Side-chain substitutions in a nanobody designed against an archaeal ribonucleoprotein

The target was a ribonucleoprotein, or possibly one domain of it, from the TACK group of archaea.

Target sequence: MQNLKPFQIETGKKPMEELLKLIGSPVLVKLKNGMSYKGNLVKIDNYMNIYLQNAEEYDDNEKQIASYGDIIIRGNNILYVINPSLA

Starting nanobody, numbered sequentially along the chain like the target: QVQLQESGGGLVQAGGSLRLSCAASGTISSINAMGWYRQAPGKEREFVATILTERLIEYADSVKGRFTISRDNAKNTVYLQMNSLKPEDTAVYYCAVEKGDIITIGGSYAYWGQGTQVTVSS

Computed backbone of the complex, before any changes:
Amino acid sequence: MQNLKPFQIETGKKPMEELLKLIGSPVLVKLKNGMSYKGNLVKIDNYMNIYLQNAEEYDDNEKQIASYGDIIIRGNNILYVINPSLA
Amino acid sequence: QVQLQESGGGLVQAGGSLRLSCAASGTISSINAMGWYRQAPGKEREFVATILTERLIEYADSVKGRFTISRDNAKNTVYLQMNSLKPEDTAVYYCAVEKGDIITIGGSYAYWGQGTQVTVSS
């Protein structure tokens, strides 16, 4: 269950500055197609293409589908990015 | 539906350099990542380098500092500049591209070239 205060909002809908603060942290990346990816955020570019280490893939029912090593996720398909420990 | 043509392989002395090129043709819209893999005799194909954008490049540890990947999006061509070559770099080098929205580093890409031989003599 998310423990969000009024001032905290989803970083995936915010400027690049908020996403950069998540570098080095575990993140959950939700795609527009319903899939989610959890991993350590290590790199991003100006188009919000995201490099995750040790990524795990989840379907839209939060069921783990696969484990990957490192992946890059195309930014144009990202719905939001959050730090799941703050959720 | 994507065709990949590698070039630039050959025989080179240890310490030398080679530049590989790979041009993509066919249905080339939405190529997301381009990369290089290699396979030495008796070994599994291994990741060498991949590029999505100039800020999203990754290399295998064994080639960092010696190899440089780049791409020319106008030509749909990926390059691999290989410097300080060693005999252990001897392999068939494969160009690969991914059109999907998830690019697995060191994993499967959707399309593969035929490969170009690189041989580094001591």
């Amino acid at each position: 269950m998310q423990n969000l205060k009024p001032f905290q909002i989803e970083t995936g809908k915010k400027p690049m500055e908020e996403l950069l603060k998540l570098i080095g942290s575990p993140v959950l990346v939700k795609l527009k197609n319903g899939m989610s990816y959890k991993g350590n955020l290590v790199k991003i570019d100006n188009y919000m293409n995201i490099y995750l280490q040790n990524a795990e893939e989840y379907d839209d029912n939060e069921k783990q589908i696969a484990s990957y090593g490192d992946i890059i996720i195309r930014g144009n398909n990202i719905l939001y990015v959050i730090n799941p420990s703050l959720a | 539906q994507v065709q990949l043509q590698e070039s630039g392989g050959g025989l080179v002395q240890a310490g030398g350099s080679l530049r590989l090129s790979c041009a993509a043709s066919g249905t080339i819209s939405s190529i997301n990542a381009m990369g290089w893999y290699r396979q030495a005799p008796g070994k599994e194909r291994e990741f060498v380098a991949t590029i999505l954008t100039e800020r999203l490049i990754e290399y295998a540890d064994s080639v960092k500092g010696r190899f440089t990947i780049s791409r020319d999006n106008a030509k749909n061509t990926v390059y691999l500049q290989m410097n300080s070559l060693k005999p252990e770099d001897t392999a068939v080098y494969y160009c690969a591209v991914e059109k999907g929205d998830i690019i697995t580093i060191g994993g499967s890409y959707a399309y593969w070239g035929q490969g170009t031989q690189v041989t580094v003599s001591s």

All structures and binding outcomes described here were computed rather than measured.

The first trial, I102Y/I105F, was predicted to weaken binding greatly. In the starting nanobody, Ile102 of CDR3 lay against target Tyr37, Ile71 and Ile73. Ile105 rested on target Tyr51, Asp70 and Ile72 and formed a backbone hydrogen bond with Asp70. The variant could not be placed reliably, perhaps because aromatic rings fitted poorly where compact aliphatic groups had been.

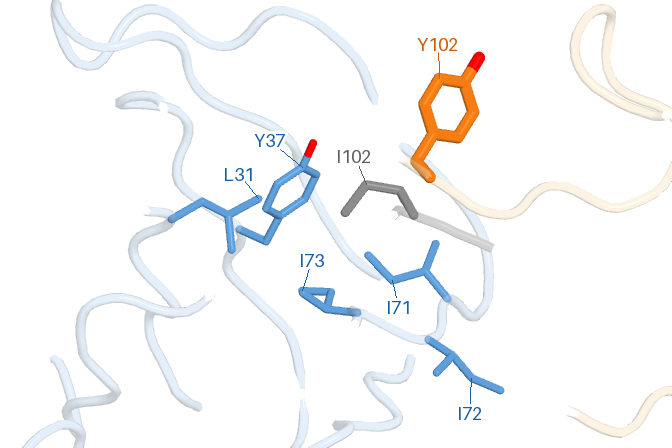
I102Y (old side chain gray, new orange) laid onto the earlier pose, with target residues including Tyr37, Ile71 and Ile73 in blue. Only one of the repeated predictions is pictured each time, with dashes for its possible hydrogen bonds; only those that persist from model to model count as bonds in the text.

With L56Y/I105R, predicted affinity was much lower than that of the starting design. The binder's Leu56, in CDR2, had packed against target Lys43, Asp45 and Asn49. No dependable complex emerged, but tyrosine may have crowded that site, and arginine brought a charge to the largely nonpolar surface formed by target Tyr51 and Ile72.

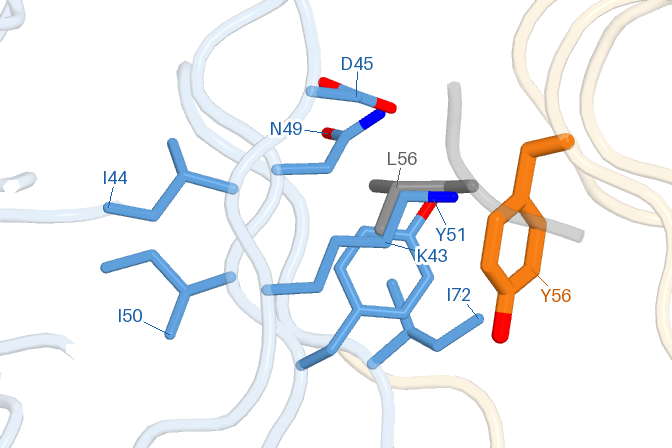
L56Y beside target Lys43, Asp45 and Asn49.

Trial 3, L56Y/I103K, also lowered predicted affinity sharply, leaving the binding mode uncertain. The binder's Ile103 had met target Ile72 through both side-chain packing and backbone hydrogen bonding, as neighboring strands do. Lysine favors such strand geometry less than isoleucine, although the tyrosine could equally have been responsible.

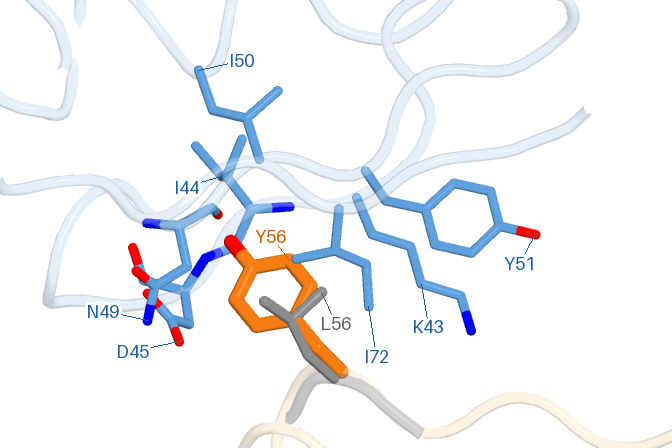
L56Y laid onto the earlier pose near target Lys43, Asp45 and Asn49.

The pair L52I/I102Y was predicted to weaken binding severely. Leu52 of CDR2 had lain on target Asn49 and Ile72, and isoleucine moved its branch point closer to the backbone. With no trustworthy model, this change of shape could not be separated from the effect of Tyr102, now present in a second poorly ranked variant.

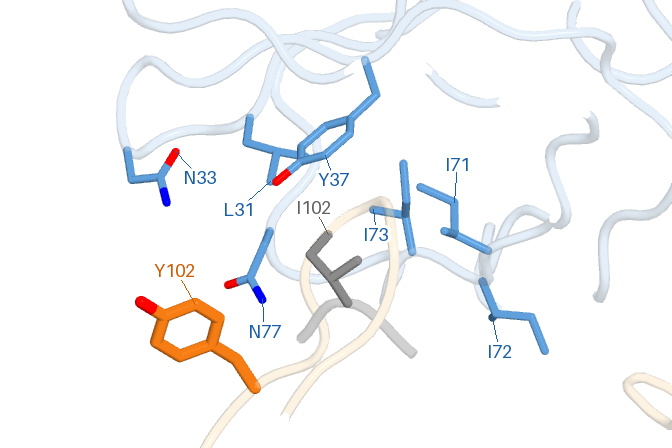
I102Y laid onto the earlier pose among target Tyr37, Ile71 and Ile73.

Predicted affinity fell steeply for I103L/T104L, which had no well-defined pose. The binder's Thr104 had only grazed target Tyr68, Asp70 and Ile71, whereas Ile103 had paired with target Ile72. Isoleucine and threonine both branch at the beta carbon and favor an extended backbone, so the leucines may have loosened this stretch of CDR3.

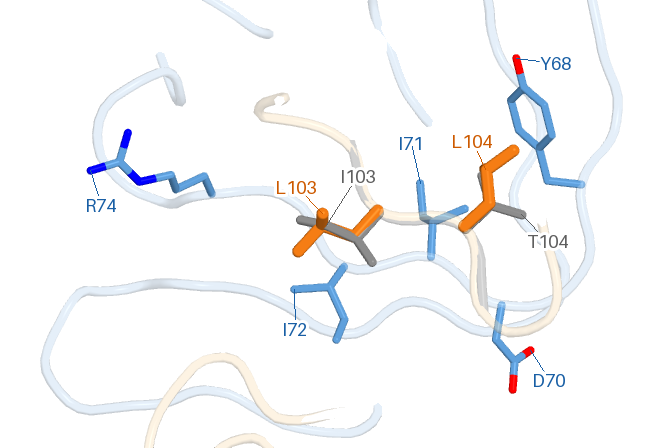
I103L and T104L alongside target Tyr68, Asp70, Ile71 and Ile72.

In trial 6, D101W/I102W was predicted to bind far more weakly. The binder's Asp101 had packed against target Arg74 and Asn77, hydrogen bonding to the backbone of the former and also to the latter. The variant gave no credible complex, plausibly because adjacent tryptophans were too bulky for this site and the hydrophobic patch under Ile102.

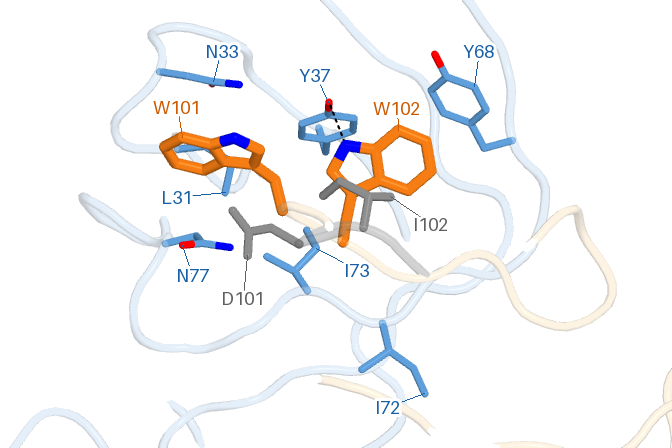
D101W and I102W near target Tyr37, Ile73 and Asn77.

A large drop in predicted affinity followed L56V/T104W. Valine shortened the binder side chain that had reached target Lys43, Asp45 and Asn49, while tryptophan replaced the small threonine near target Tyr68. Either lost packing or crowding could explain the result, but the pose was too uncertain to tell.

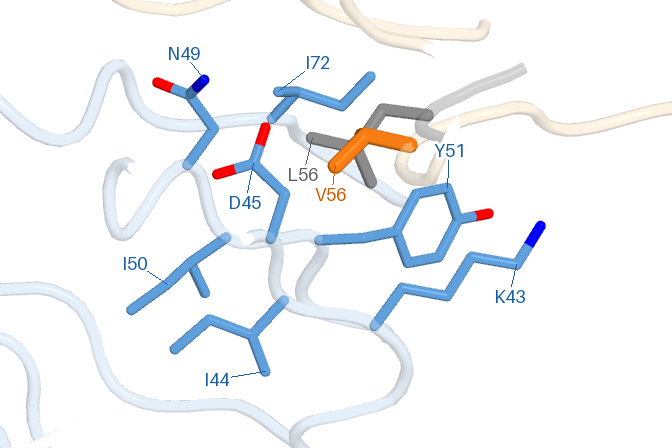
L56V facing target Lys43, Asp45 and Asn49.

Trial 8, N32D/S108N, was predicted to strengthen binding. Asn32 in CDR1 had hydrogen bonded to and packed against target Arg74, whereas Asp32 made only slight contact. Position 108 had no steady contact before or after. Elsewhere, the binder's Ile31 and Glu98 gained backbone hydrogen bonds to Arg74, and its Thr53 packed on target Tyr47, although Asp101 stopped packing on Arg74. The benefit may have come from this rearrangement around the arginine. Both substitutions were carried forward.

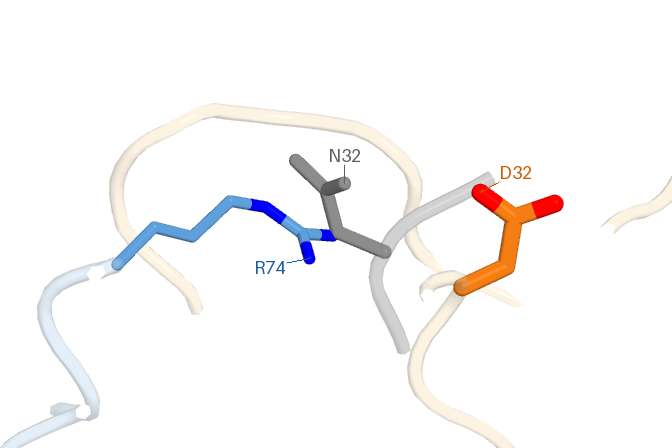
N32D next to target Arg74.

Against this new best design, L52R/I105V had much lower predicted affinity and could not be positioned with confidence. Arginine put a long, charged group where the binder's Leu52 had touched target Asn49. Valine trimmed the side chain that had covered target Tyr51, Asp70 and Ile72, and may have left that surface underpacked.

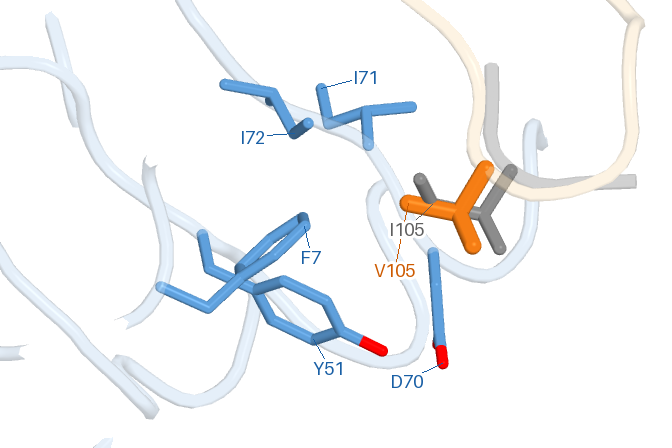
I105V over target Tyr51, Asp70 and Ile72.

Predicted affinity rose with D32P/I57T. The binder's Pro32 was as peripheral to target Arg74 as the aspartate had been, and Thr57 kept the backbone hydrogen bond that Ile57 had made to target Lys43. The binder's Ile103 gained packing on Arg74. Proline may have steadied CDR1, but the direct contacts explained little, beyond suggesting that a negative charge at 32 was unnecessary. This variant became the best design so far.

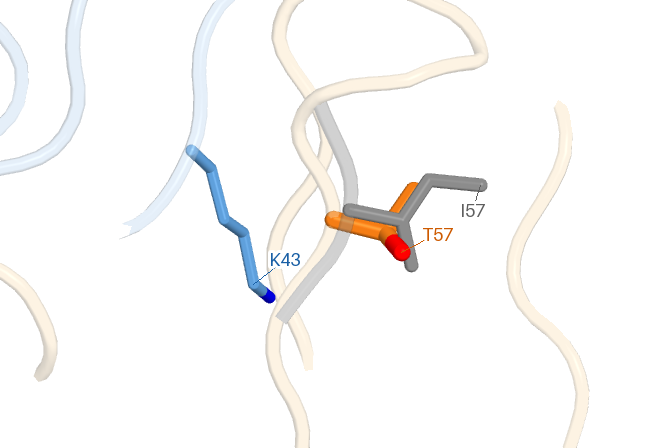
I57T beside target Lys43.

In trial 11, T104F/I105K was predicted to weaken binding greatly, and no reliable complex formed. Phenylalanine added bulk at a binder position that had scarcely touched the target. Lysine might have seemed a partner for target Asp70, but the hydrogen bond there had been between backbones, and the side chain of Ile105 had probably mattered more as a hydrophobic cover for Tyr51 and Ile72.

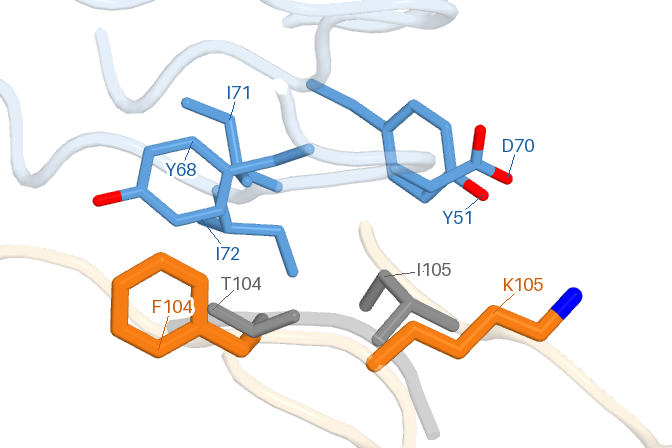
T104F and I105K near target Tyr51, Tyr68, Asp70 and Ile72.

A33P/I102V left predicted affinity far below that of the best design so far, with the pose unresolved. The binder's Ala33 had only brushed target Arg74, but a second consecutive proline could have distorted CDR1. Valine, meanwhile, offered less surface than Ile102 to target Tyr37, Ile71 and Ile73.

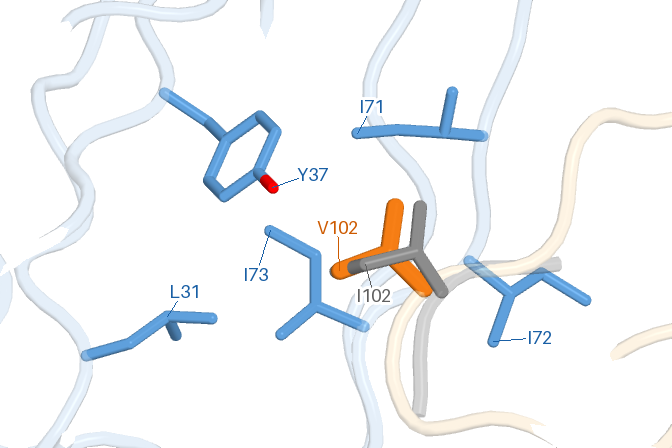
I102V among target Tyr37, Ile71 and Ile73.

For D101A/I102V, predicted affinity was essentially unchanged. The binder's Ala101 kept the backbone bond to target Arg74 and the packing on Asn77, but lost the hydrogen bond to Asn77. Val102 still touched target Tyr37 and Ile71, though no longer Ile73. The binder's Thr104 gained packing on target Tyr68, while its Glu58 came close to the like-charged target Asp70. Since valine was tolerated here, Pro33 was the likelier problem in the previous trial. Neither substitution was kept.

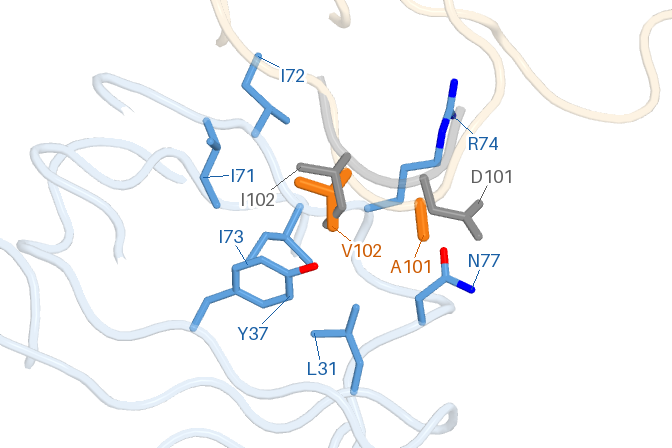
D101A and I102V with target Tyr37, Ile71, Ile73, Arg74 and Asn77.

Trial 14, A33V/L56M, was predicted to weaken binding. The binder's Leu56 by now touched target Lys43, Ile44, Asp45, Asn49 and Ile72, and Met56 extended this to Ile50 and Tyr51, while the binder's Leu52 lost contact with Ile72. Val33, like alanine, hardly reached target Arg74. The contacts did not clearly account for the decline, which might have reflected a poor fit of valine within the nanobody.

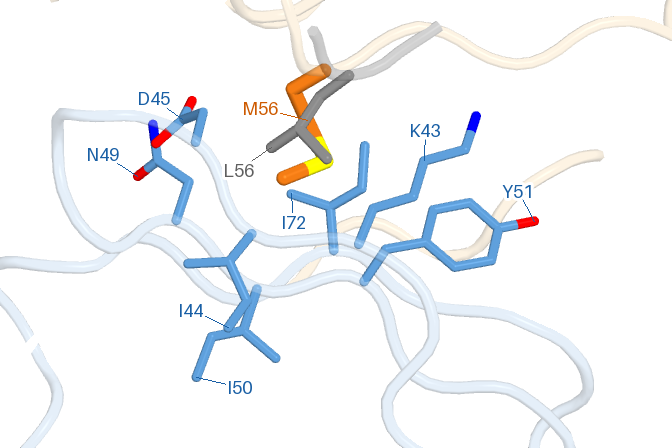
L56M among target Lys43, Asp45, Asn49, Ile50, Tyr51 and Ile72.

Predicted affinity was much lower for L52M/D101I. The binder's Met52 preserved leucine's contacts with target Asn49 and Ile72, and Ile101 kept the backbone bond to Arg74 but lost the hydrogen bond to Asn77. Although the binder's Pro32 gained packing on Arg74, Ile31 and Gly100 lost their backbone hydrogen bonds to it, and Ile103 stopped packing on Ile72. Alanine had also given up the Asn77 bond with no net penalty, so this wider disturbance was the more plausible cause.

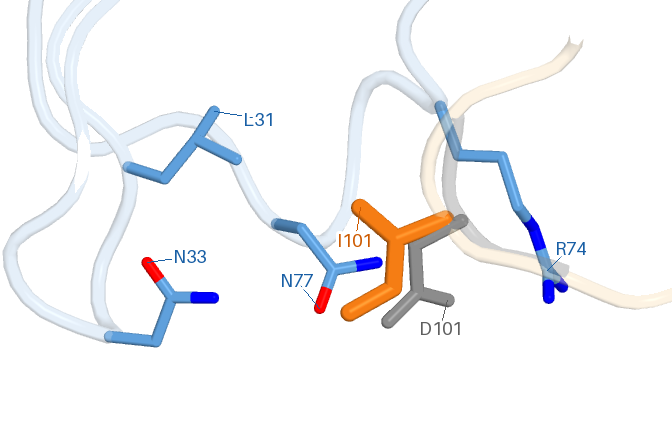
D101I near target Leu31, Asn33, Arg74 and Asn77.

In trial 16, L56M/K99Q was predicted to strengthen binding and was carried forward. Met56 again reached target Ile50 and Tyr51, and the binder's Leu52 again lost Ile72, while its Thr104 gained packing on target Tyr68. Gln99 in CDR3, like the lysine before it, had little contact with target Arg74, but removing a positive charge nearby may have eased repulsion. Because methionine made the same contacts in trial 14, the opposite outcomes probably reflected its partner substitutions, and its own contribution remained uncertain.

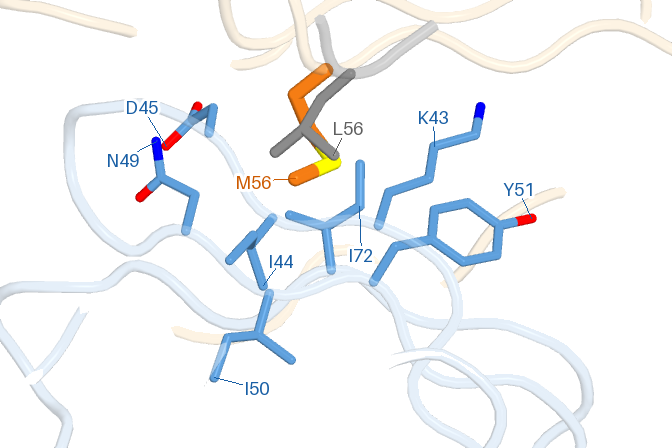
L56M with target Lys43, Ile44, Asp45, Asn49, Ile50, Tyr51 and Ile72.

Relative to that design, R55K/I103M lowered predicted affinity. Arg55 in CDR2 had hydrogen bonded to and packed on target Asn46, whereas Lys55 only skimmed Asp45 and Asn46. Met103 retained the contacts with target Ile72 and Arg74, but the binder's Ile102 lost Ile71 and Ile73 and gained Tyr68. Both the missing guanidinium group and this shift in packing could have contributed.

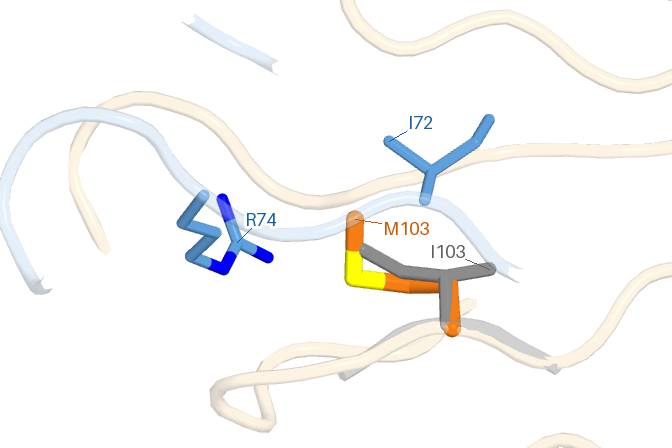
I103M against target Ile72 and Arg74.

L52V/I105S was predicted to weaken binding markedly. The binder's Val52 kept contact with target Asn49 and added Ile72, but Ser105 lost isoleucine's packing and backbone bond, remaining only loosely near Asp70. The binder's Asp101 gained contact with target Leu31, and its Glu98 lost the backbone bond to Arg74. The small, polar serine was the likelier cause, since it left this end of CDR3 without its anchor.

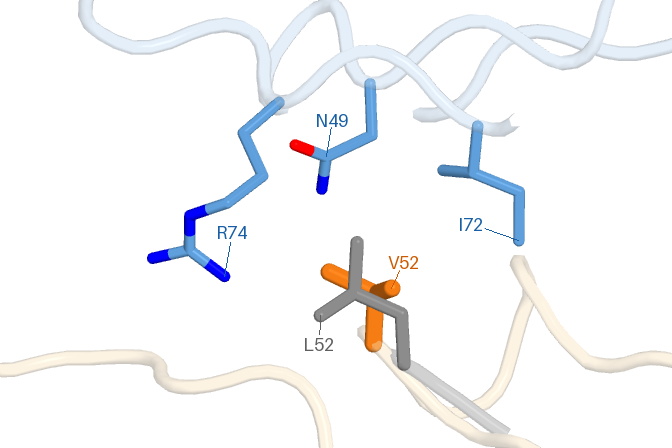
L52V near target Asn49, Ile72 and Arg74.

With L52K/D101I, predicted affinity was far lower and no convincing pose was found. Lysine introduced a charge where the binder's Leu52 had packed on target Asn49, and isoleucine removed the carboxylate of Asp101 beside target Asn77. Each change echoed an earlier unfavorable variant, so neither could be singled out.

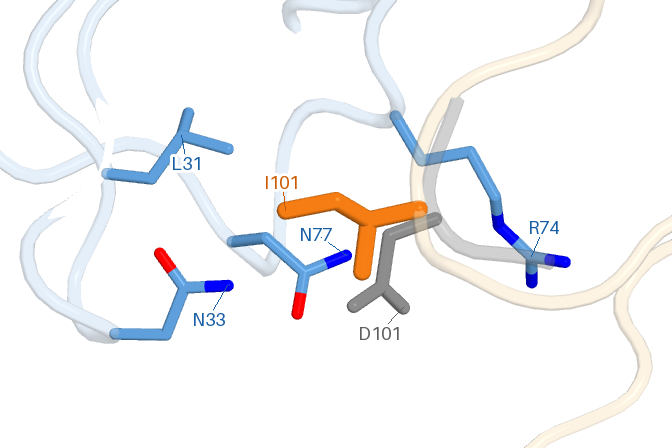
D101I beside target Leu31, Asn33, Arg74 and Asn77.

The best design overall came from trial 16 and differed from the start by N32P/L56M/I57T/K99Q/S108N. Its interface was modelled with confidence, and its predicted affinity was much higher than that of the starting nanobody.

Final sequence: QVQLQESGGGLVQAGGSLRLSCAASGTISSIPAMGWYRQAPGKEREFVATILTERMTEYADSVKGRFTISRDNAKNTVYLQMNSLKPEDTAVYYCAVEQGDIITIGGNYAYWGQGTQVTVSS

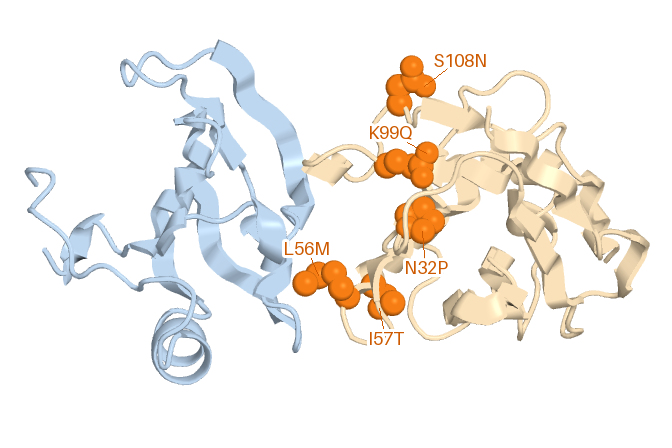
The final complex, with the target pale blue, the binder pale orange and the side chains that differ from the start as orange spheres.

The predictions favored a binder whose CDR3 paired its backbone with target Asp70, Ile72 and Arg74. Isoleucine was preferred at binder positions 102, 103 and 105, covering target Tyr37, Tyr51 and Ile71 to Ile73, although valine at 102 was tolerated in one pairing. Small residues suited the positions beside them, aspartate or alanine at 101 and threonine at 104. In CDR2, the favored arrangement was leucine at 52, methionine or leucine at 56, arginine at 55 for target Asn46, and Glu58, never varied, in a salt bridge with target Lys43. The gains accompanied changes around this core, with target Arg74 held by backbone hydrogen bonds from binder residues 31, 98, 100 and 101.

Because substitutions were always tested in pairs, the cautions are inferences. The predictions disfavored aromatic residues at binder positions 56, 101, 102, 104 and 105, positive charges at 52, 103 and 105, shorter side chains at 105, isoleucine at 101, and proline or valine in place of Ala33.